The binder covered a patch on large ribosomal subunit protein bL9, from the Terrabacteria group, where a helix with exposed nonpolar side chains lay beside a short strand and several acidic residues. The binder was an antibody Fv, with one heavy and one light variable domain. Every structure and outcome here came from computational prediction, and none from an assay.

Target sequence: MADVQVVLLETVPDLGDIGDVRSVAAGYARNFLLPRRLAVPATRQRLDDAQFQTELQDRREENARREAQHIADMIQGVTLTIHVQVGGQGRMHGQITNRDVATALVEQHGAEIDRHLIQIDSPIRSLGRYLVPIRLAAGLEASVMLDVVEQEDEPEPVVEEEAEETDDDLGVSRLGR

Starting design: VH: QVQLVQSGAEVKKPGSSVKVSCKASGGTSKNPNISWVRQAPGQGLEWMGWIISRAGITNYAQKFQGRVIITADESSNTAYMELNSLKSEDTAVYYCAKIRIFLSAEGGVTIILYLDIWGQGTMVTVSS VL: DIVLTQTPLSLPVSLGDQASISCRSSQSLLGSDGYGSLHWYLQKPGQSPKLLIYKVSNRASGVPDRFSGSGSGTDFTLKISRVEAEDLGVYFCSQDYGLRPITFGAGTKLELK

Backbone model:
Amino acid sequence: MADVQVVLLETVPDLGDIGDVRSVAAGYARNFLLPRRLAVPATRQRLDDAQFQTELQDRREENARREAQHIADMIQGVTLTIHVQVGGQGRMHGQITNRDVATALVEQHGAEIDRHLIQIDSPIRSLGRYLVPIRLAAGLEASVMLDVVEQEDEPEPVVEEEAEETDDDLGVSRLGR
Amino acid sequence: QVQLVQSGAEVKKPGSSVKVSCKASGGTSKNPNISWVRQAPGQGLEWMGWIISRAGITNYAQKFQGRVIITADESSNTAYMELNSLKSEDTAVYYCAKIRIFLSAEGGVTIILYLDIWGQGTMVTVSS
Amino acid sequence: DIVLTQTPLSLPVSLGDQASISCRSSQSLLGSDGYGSLHWYLQKPGQSPKLLIYKVSNRASGVPDRFSGSGSGTDFTLKISRVEAEDLGVYFCSQDYGLRPITFGAGTKLELK
């Protein structure tokens, strides 16, 4: 059983990723990998070909974007609930920051997102529902619904911030719920 | 905070199936993103697969492909792992663990998964 | 699959010692954006594993600052500046690079001399 070398054009489970060179049984290459365009023969000329290398890089980038879109769909359209203390007329003493939204995303949906990707265009200082965009990458966005509600029992002090992008310490989780 | 509570220990015969449940409770998490990891007696940790429920994505270790089915019920915040065609080598403690997903968009899209909260484990014994 | 090799497999210590555990990956775990897909878990006797360090150097909630993680590329280190009795157990490194099969190191047992 002779082995042959192939370069992968797609991720193949238990074999490798796009661009990997692998030695496989000739029958496996001939009857499975090559006909399905999962790989091509790994010749010196092909591996040295700049256009082929560009194609491999394009395939890697497209695959990464596709995977990222699946994960982004995890958060698209979800509702985040944030409990706040309000004074008269339903006004908060501070405002909802992108840090507050990032914390809620981790706590409620298990998604850790850089707070700078969370777009709060206008200050959120009152109860209600808000659509908050999240810019994941060029051409890859998600939006979440922020439901700001009044906290009921055993209120605790809310960490107040002066600016939307203040990087204050992550507060201790509220106790007494 | 969030706790993962798994179903109780099971004793099974070779060739049968087991279905272990993992319920998230005590927090605000509403979508079960769960990884399953097993540990045979005296051995290390072996990843089996995961589910990201809202995105409809499952991923299985090759060793278990075709024998393992991971599902989730969002209404009950419960994930399940079913392992079919049991063998004595499948005797192990089966853990569920909550996935935390890190997404970065700097210079490209990076996705990193790690397991921040683990269930108590479910002992599955496969014997004749 | 990416192989993680931990050394040592057993690490006898006295309380108060500094401890250092190595994890070496068969390929780079560093993404193009500089983030590392390497995590550490501690399993105390009779307990489930717990997240200790994520993304190379970030301590999980409730983890004392005597624990620190470092490394780059293929070589990673977990350090405990002053070992306490509650730190005894088995330490596992783990990787998730590229959403491929998650793998674990074989574990390092931190135990009293």

Residues prefixed H: or L: belong to the binder's heavy or light chain, and those without a prefix belong to the target. Numbering runs sequentially along each chain and follows no antibody convention.

In the starting model, the long CDR-H3 loop paired its backbone with G110 and E112 and laid side chains against A68, I71 and M74 on the helix. CDR-H2 also covered M74, while CDR-H1 reached Q108 and H109. The light chain supplied salt bridges from L:K55 to E112 and from L:R100 to D17. This design served as the current lead when the steps began.

The first step made the change H:I101L in CDR-H3, and the predicted outcome was a decline in binding. The isoleucine had rested against I71 and M74 while its backbone hydrogen-bonded to G110 and E112. With leucine, the binder could not be placed reliably. The two residues are isomers, but isoleucine branches at the beta carbon and favors an extended backbone, which may have suited this strand-like pairing.

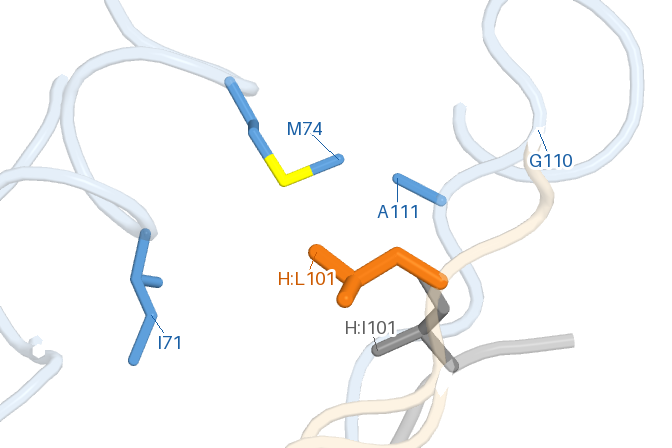
H:I101L is shown near I71, M74, G110 and A111, with the old side chain gray, the new one orange and target residues blue. In every panel, a dashed line is a polar contact in that particular model; the text counts only contacts that most of the models share.

For modelled binding, H:K98E was harmful. This lysine, at the base of CDR-H3, had only grazed G110, and the variant had no dependable binding position. So faint a contact explained little, although reversing a charge could have disturbed the loop or been unwelcome near an acidic surface.

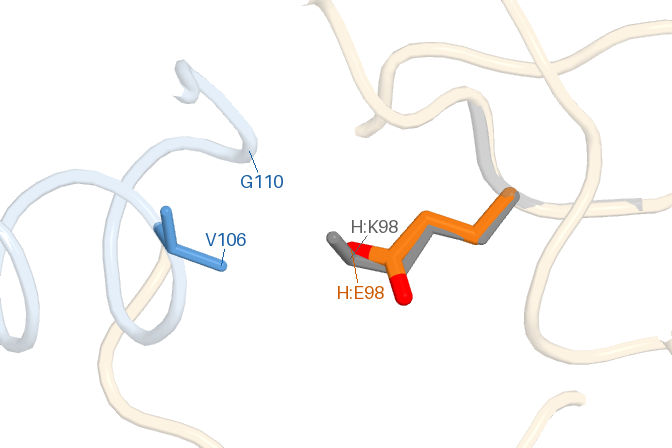
H:K98E is laid onto the earlier design's pose, near V106 and G110.

What H:F102L did to predicted binding was reduce it. The phenylalanine, in CDR-H3, had lain against E112, and the leucine variant gave no trustworthy complex. Leucine kept the nonpolar character but gave up the flat ring, which may have fitted better along the glutamate side chain.

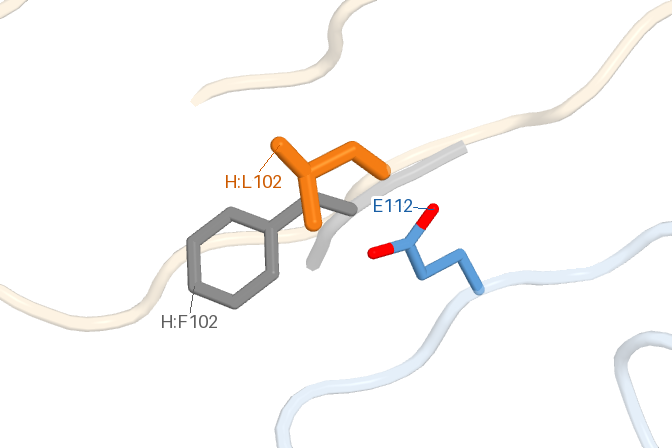
H:F102L is shown beside E112.

With H:K98N, computed binding went down. The light touch of the lysine on G110 again gave way to an uncertain placement. Since neutral asparagine also fared worse, an added negative charge could not be the whole story at this position. Lysine's positive charge or its length probably mattered, perhaps in supporting the loop.

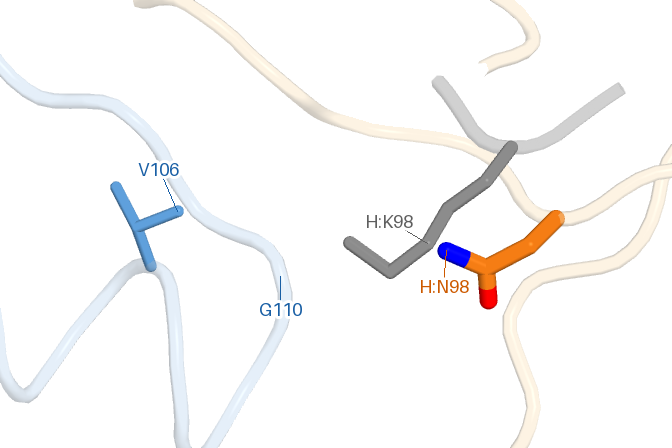
H:K98N is shown near V106 and G110.

The binder bearing H:F102H was predicted to engage the target more tightly, and it became the current lead. Histidine lay against E112 as phenylalanine had, and added a hydrogen bond to it. A flat ring with a polar nitrogen plausibly suited glutamate better than either nonpolar side chain tried here. The binder also shifted, so that L:D1 gained a backbone hydrogen bond to D14, while H:A105 left L136 and A137 and H:I111 left A68. The gain therefore could not be assigned to one bond.

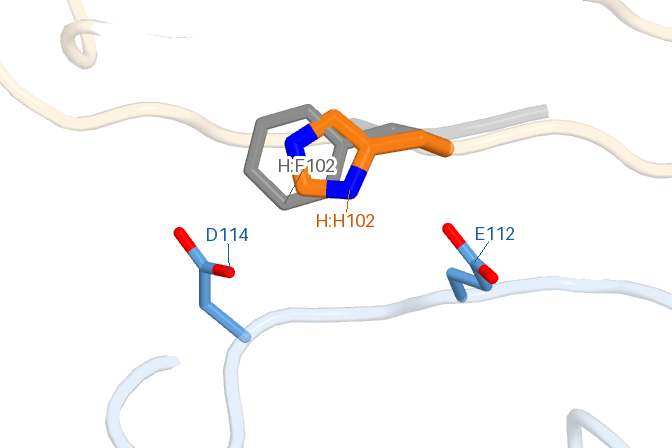
H:F102H is shown with E112 and D114.

For H:I117G, made on this new lead, expected binding was lower. The isoleucine, at the far end of CDR-H3, had no consistent contact with the target, yet the glycine variant lacked a convincing pose. Contacts did not account for this. Glycine removes the side chain and frees the backbone, so the loop's base may have loosened.

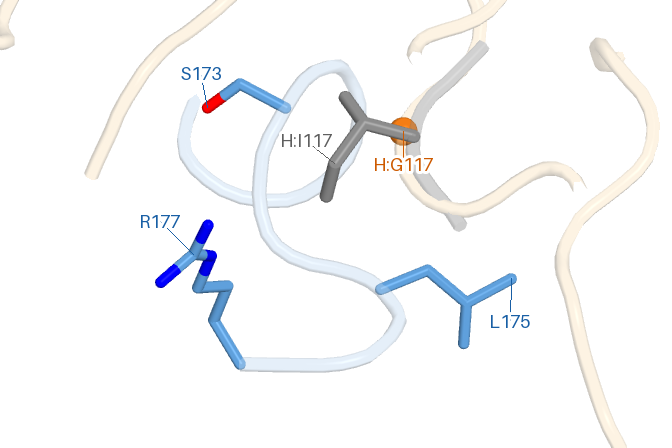
H:I117G is laid onto the earlier design's pose, with S173, L175 and R177 drawn.

The change H:I101L was then made again, now alongside H:H102, and the predicted outcome was a large decline. In the current lead, the isoleucine touched M74 and retained its backbone bonds to G110 and E112. Leucine once more left the complex poorly defined. The same direction in two backgrounds strengthened the inference that this position needed isoleucine's particular shape.

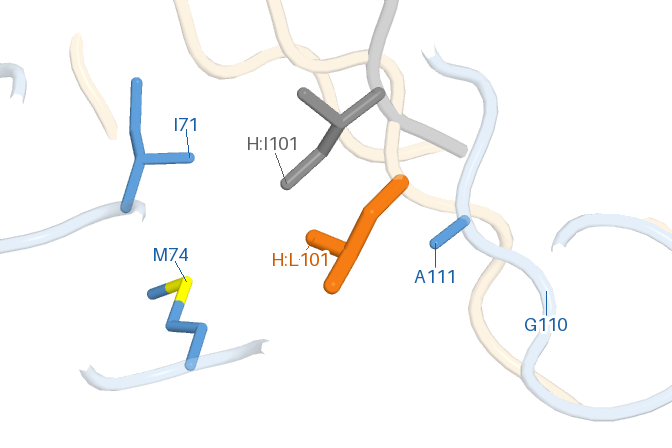
H:I101L is shown near I71, M74, G110 and A111.

In the model, H:R54K was detrimental to binding. This CDR-H2 arginine had leaned on M74 and V78 and hydrogen-bonded to the backbone of Q76 and G77, just past the end of the helix. No reliable arrangement emerged with lysine. The charge was unchanged, so arginine's broad guanidinium group, which can donate to several carbonyls at once, was probably what counted.

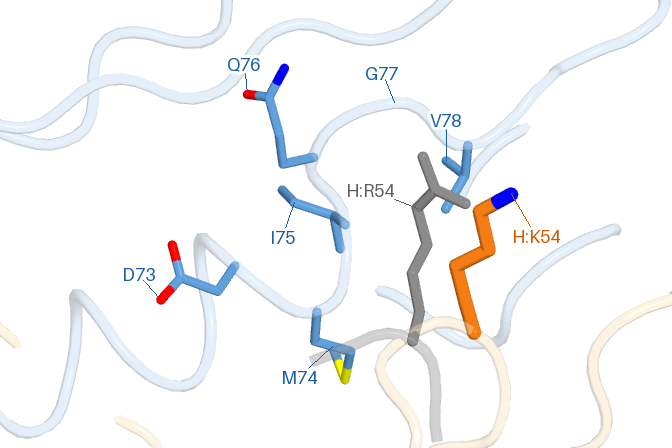
H:R54K is shown beside the target stretch from D73 to V78.

The effect of H:A55S was to reduce predicted binding. The alanine, also in CDR-H2, had sat against D73, and the serine variant could not be positioned with confidence. A hydroxyl might in principle bond to aspartate, but in a close fit it may instead have crowded the helix or lost contact with water without finding a partner.

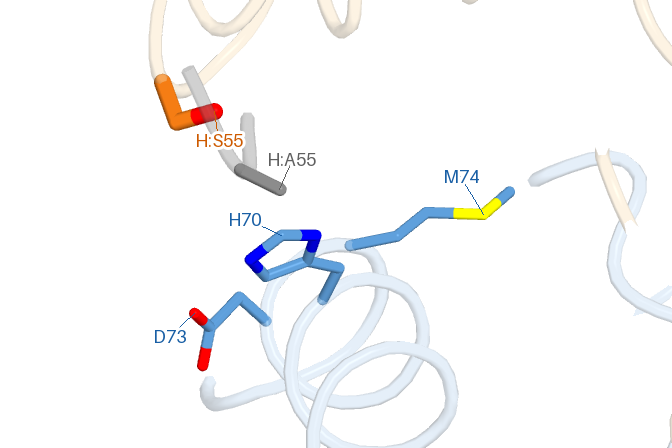
H:A55S is laid onto the earlier design's pose, near H70, D73 and M74.

When L:R100Y was made in CDR-L3, computed binding fell. The arginine had formed a salt bridge with D17, and the tyrosine variant settled into no clear pose. Tyrosine can donate a hydrogen bond but has no positive charge, so the loss of that ion pair was the likeliest cause.

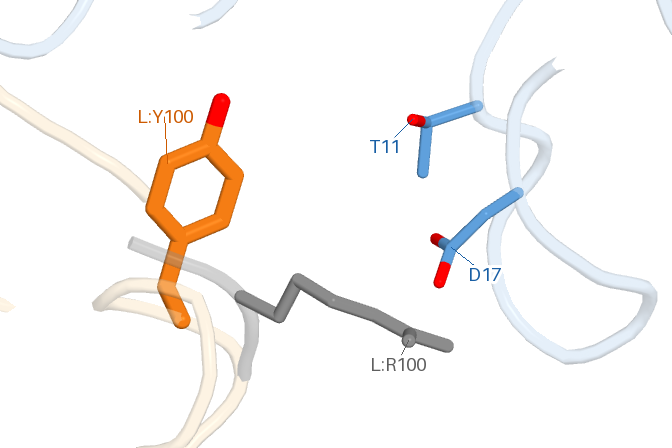
L:R100Y is laid onto the earlier design's pose, near T11 and D17.

The binder carrying H:L103Y was predicted to engage the target far more tightly, and it became the current lead, with H:H102 retained. Leucine at this CDR-H3 position had touched I71 and I113. Tyrosine kept the I71 contact and the backbone pairing with E112, gave up I113, and reached A68, L117 and L136. It also hydrogen-bonded to the backbone of L136. The ring seemed to fill a nonpolar pocket more fully while offering a polar tip to a partner there. The binder moved again, bringing H:V109 onto A64 and taking H:A55 off D73.

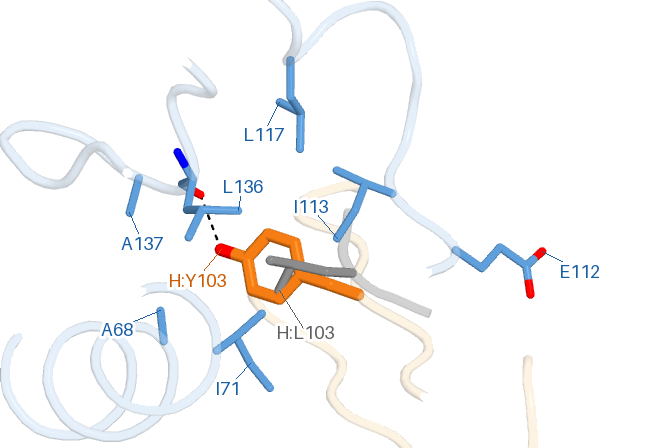
H:L103Y is shown among A68, I71, E112, I113, L117, L136 and A137.

For L:R100K, modelled binding was about steady, and the change was not carried forward. Lysine preserved the salt bridge to D17, and elsewhere H:Y103 gained a backbone hydrogen bond with D114 without evident benefit. Taken with the tyrosine result, this suggested that positive charge was the requirement here, unlike at H:R54, where the same swap had been costly.

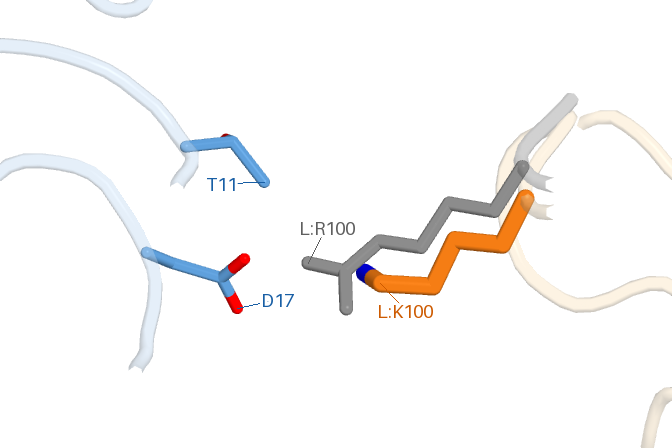
L:R100K is shown near T11 and D17.

Next came H:Y103W, and the predicted outcome was a steep decline. Tyrosine had fitted among A68, I71, L117 and L136 and bonded to the L136 backbone, whereas tryptophan yielded no credible complex. Its double ring was probably too wide, and it lacks tyrosine's hydroxyl. Across leucine, tyrosine and tryptophan, fit appeared to matter more than bulk.

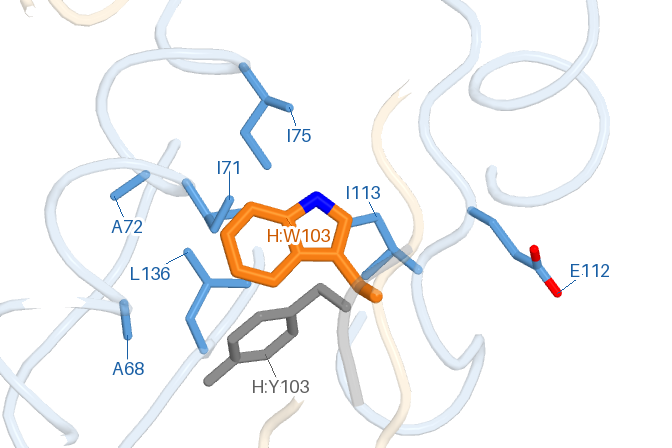
H:Y103W is laid onto the earlier design's pose, with A68, I71, A72, I75, E112, I113 and L136 drawn.

For predicted binding, H:K30S was essentially inconsequential, and the current lead stayed as it was. This CDR-H1 lysine had made a backbone bond with Q108 in the starting design but by now had no lasting contact. Serine merely brushed V78, T79 and H109, as might be expected of a position on the rim.

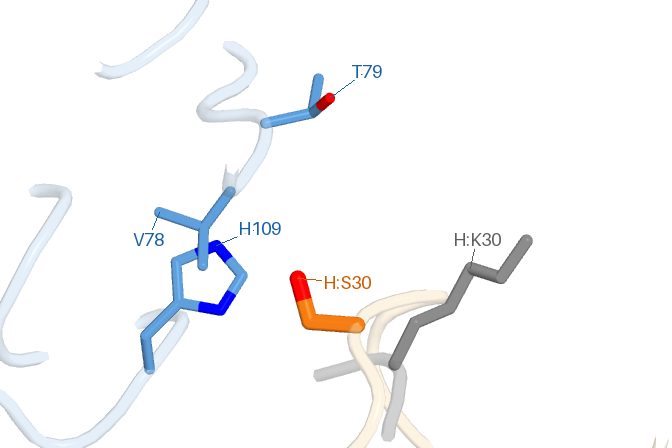
H:K30S is shown near V78, T79 and H109.

The best design overall carried H:F102H/L103Y and was predicted to bind far better than the start, though its modelled interface was only moderately confident. H:H102 no longer showed a steady contact with E112 in that model, a reason for caution about its hydrogen bond.

Final design: VH: QVQLVQSGAEVKKPGSSVKVSCKASGGTSKNPNISWVRQAPGQGLEWMGWIISRAGITNYAQKFQGRVIITADESSNTAYMELNSLKSEDTAVYYCAKIRIHYSAEGGVTIILYLDIWGQGTMVTVSS VL: DIVLTQTPLSLPVSLGDQASISCRSSQSLLGSDGYGSLHWYLQKPGQSPKLLIYKVSNRASGVPDRFSGSGSGTDFTLKISRVEAEDLGVYFCSQDYGLRPITFGAGTKLELK

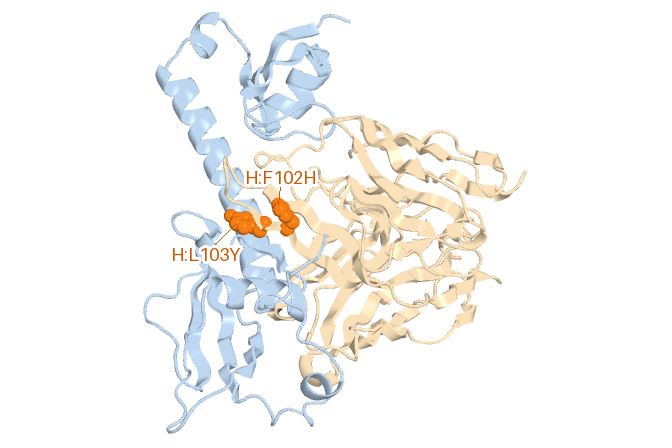
The whole final complex is shown with the target pale blue, the binder pale orange and the side chains that differ from the start as orange spheres.

For this target, the predictions favored a CDR-H3 that paired its backbone with G110 and E112 and presented closely fitted side chains. That meant isoleucine at H:101 against I71 and M74, a small polar ring at H:102, and tyrosine at H:103 to fill the pocket and bond to the L136 backbone. Around this core they favored arginine at H:54 for the backbone at the end of the helix, alanine over serine at H:55, and either arginine or lysine at L:100 opposite D17. H:30 tolerated serine. They argued against leucine at H:101 or H:102, tryptophan at H:103, lysine at H:54 and losing the charge at L:100. They also favored keeping H:K98 and H:I117, which hardly met the target but may have held the loop in shape.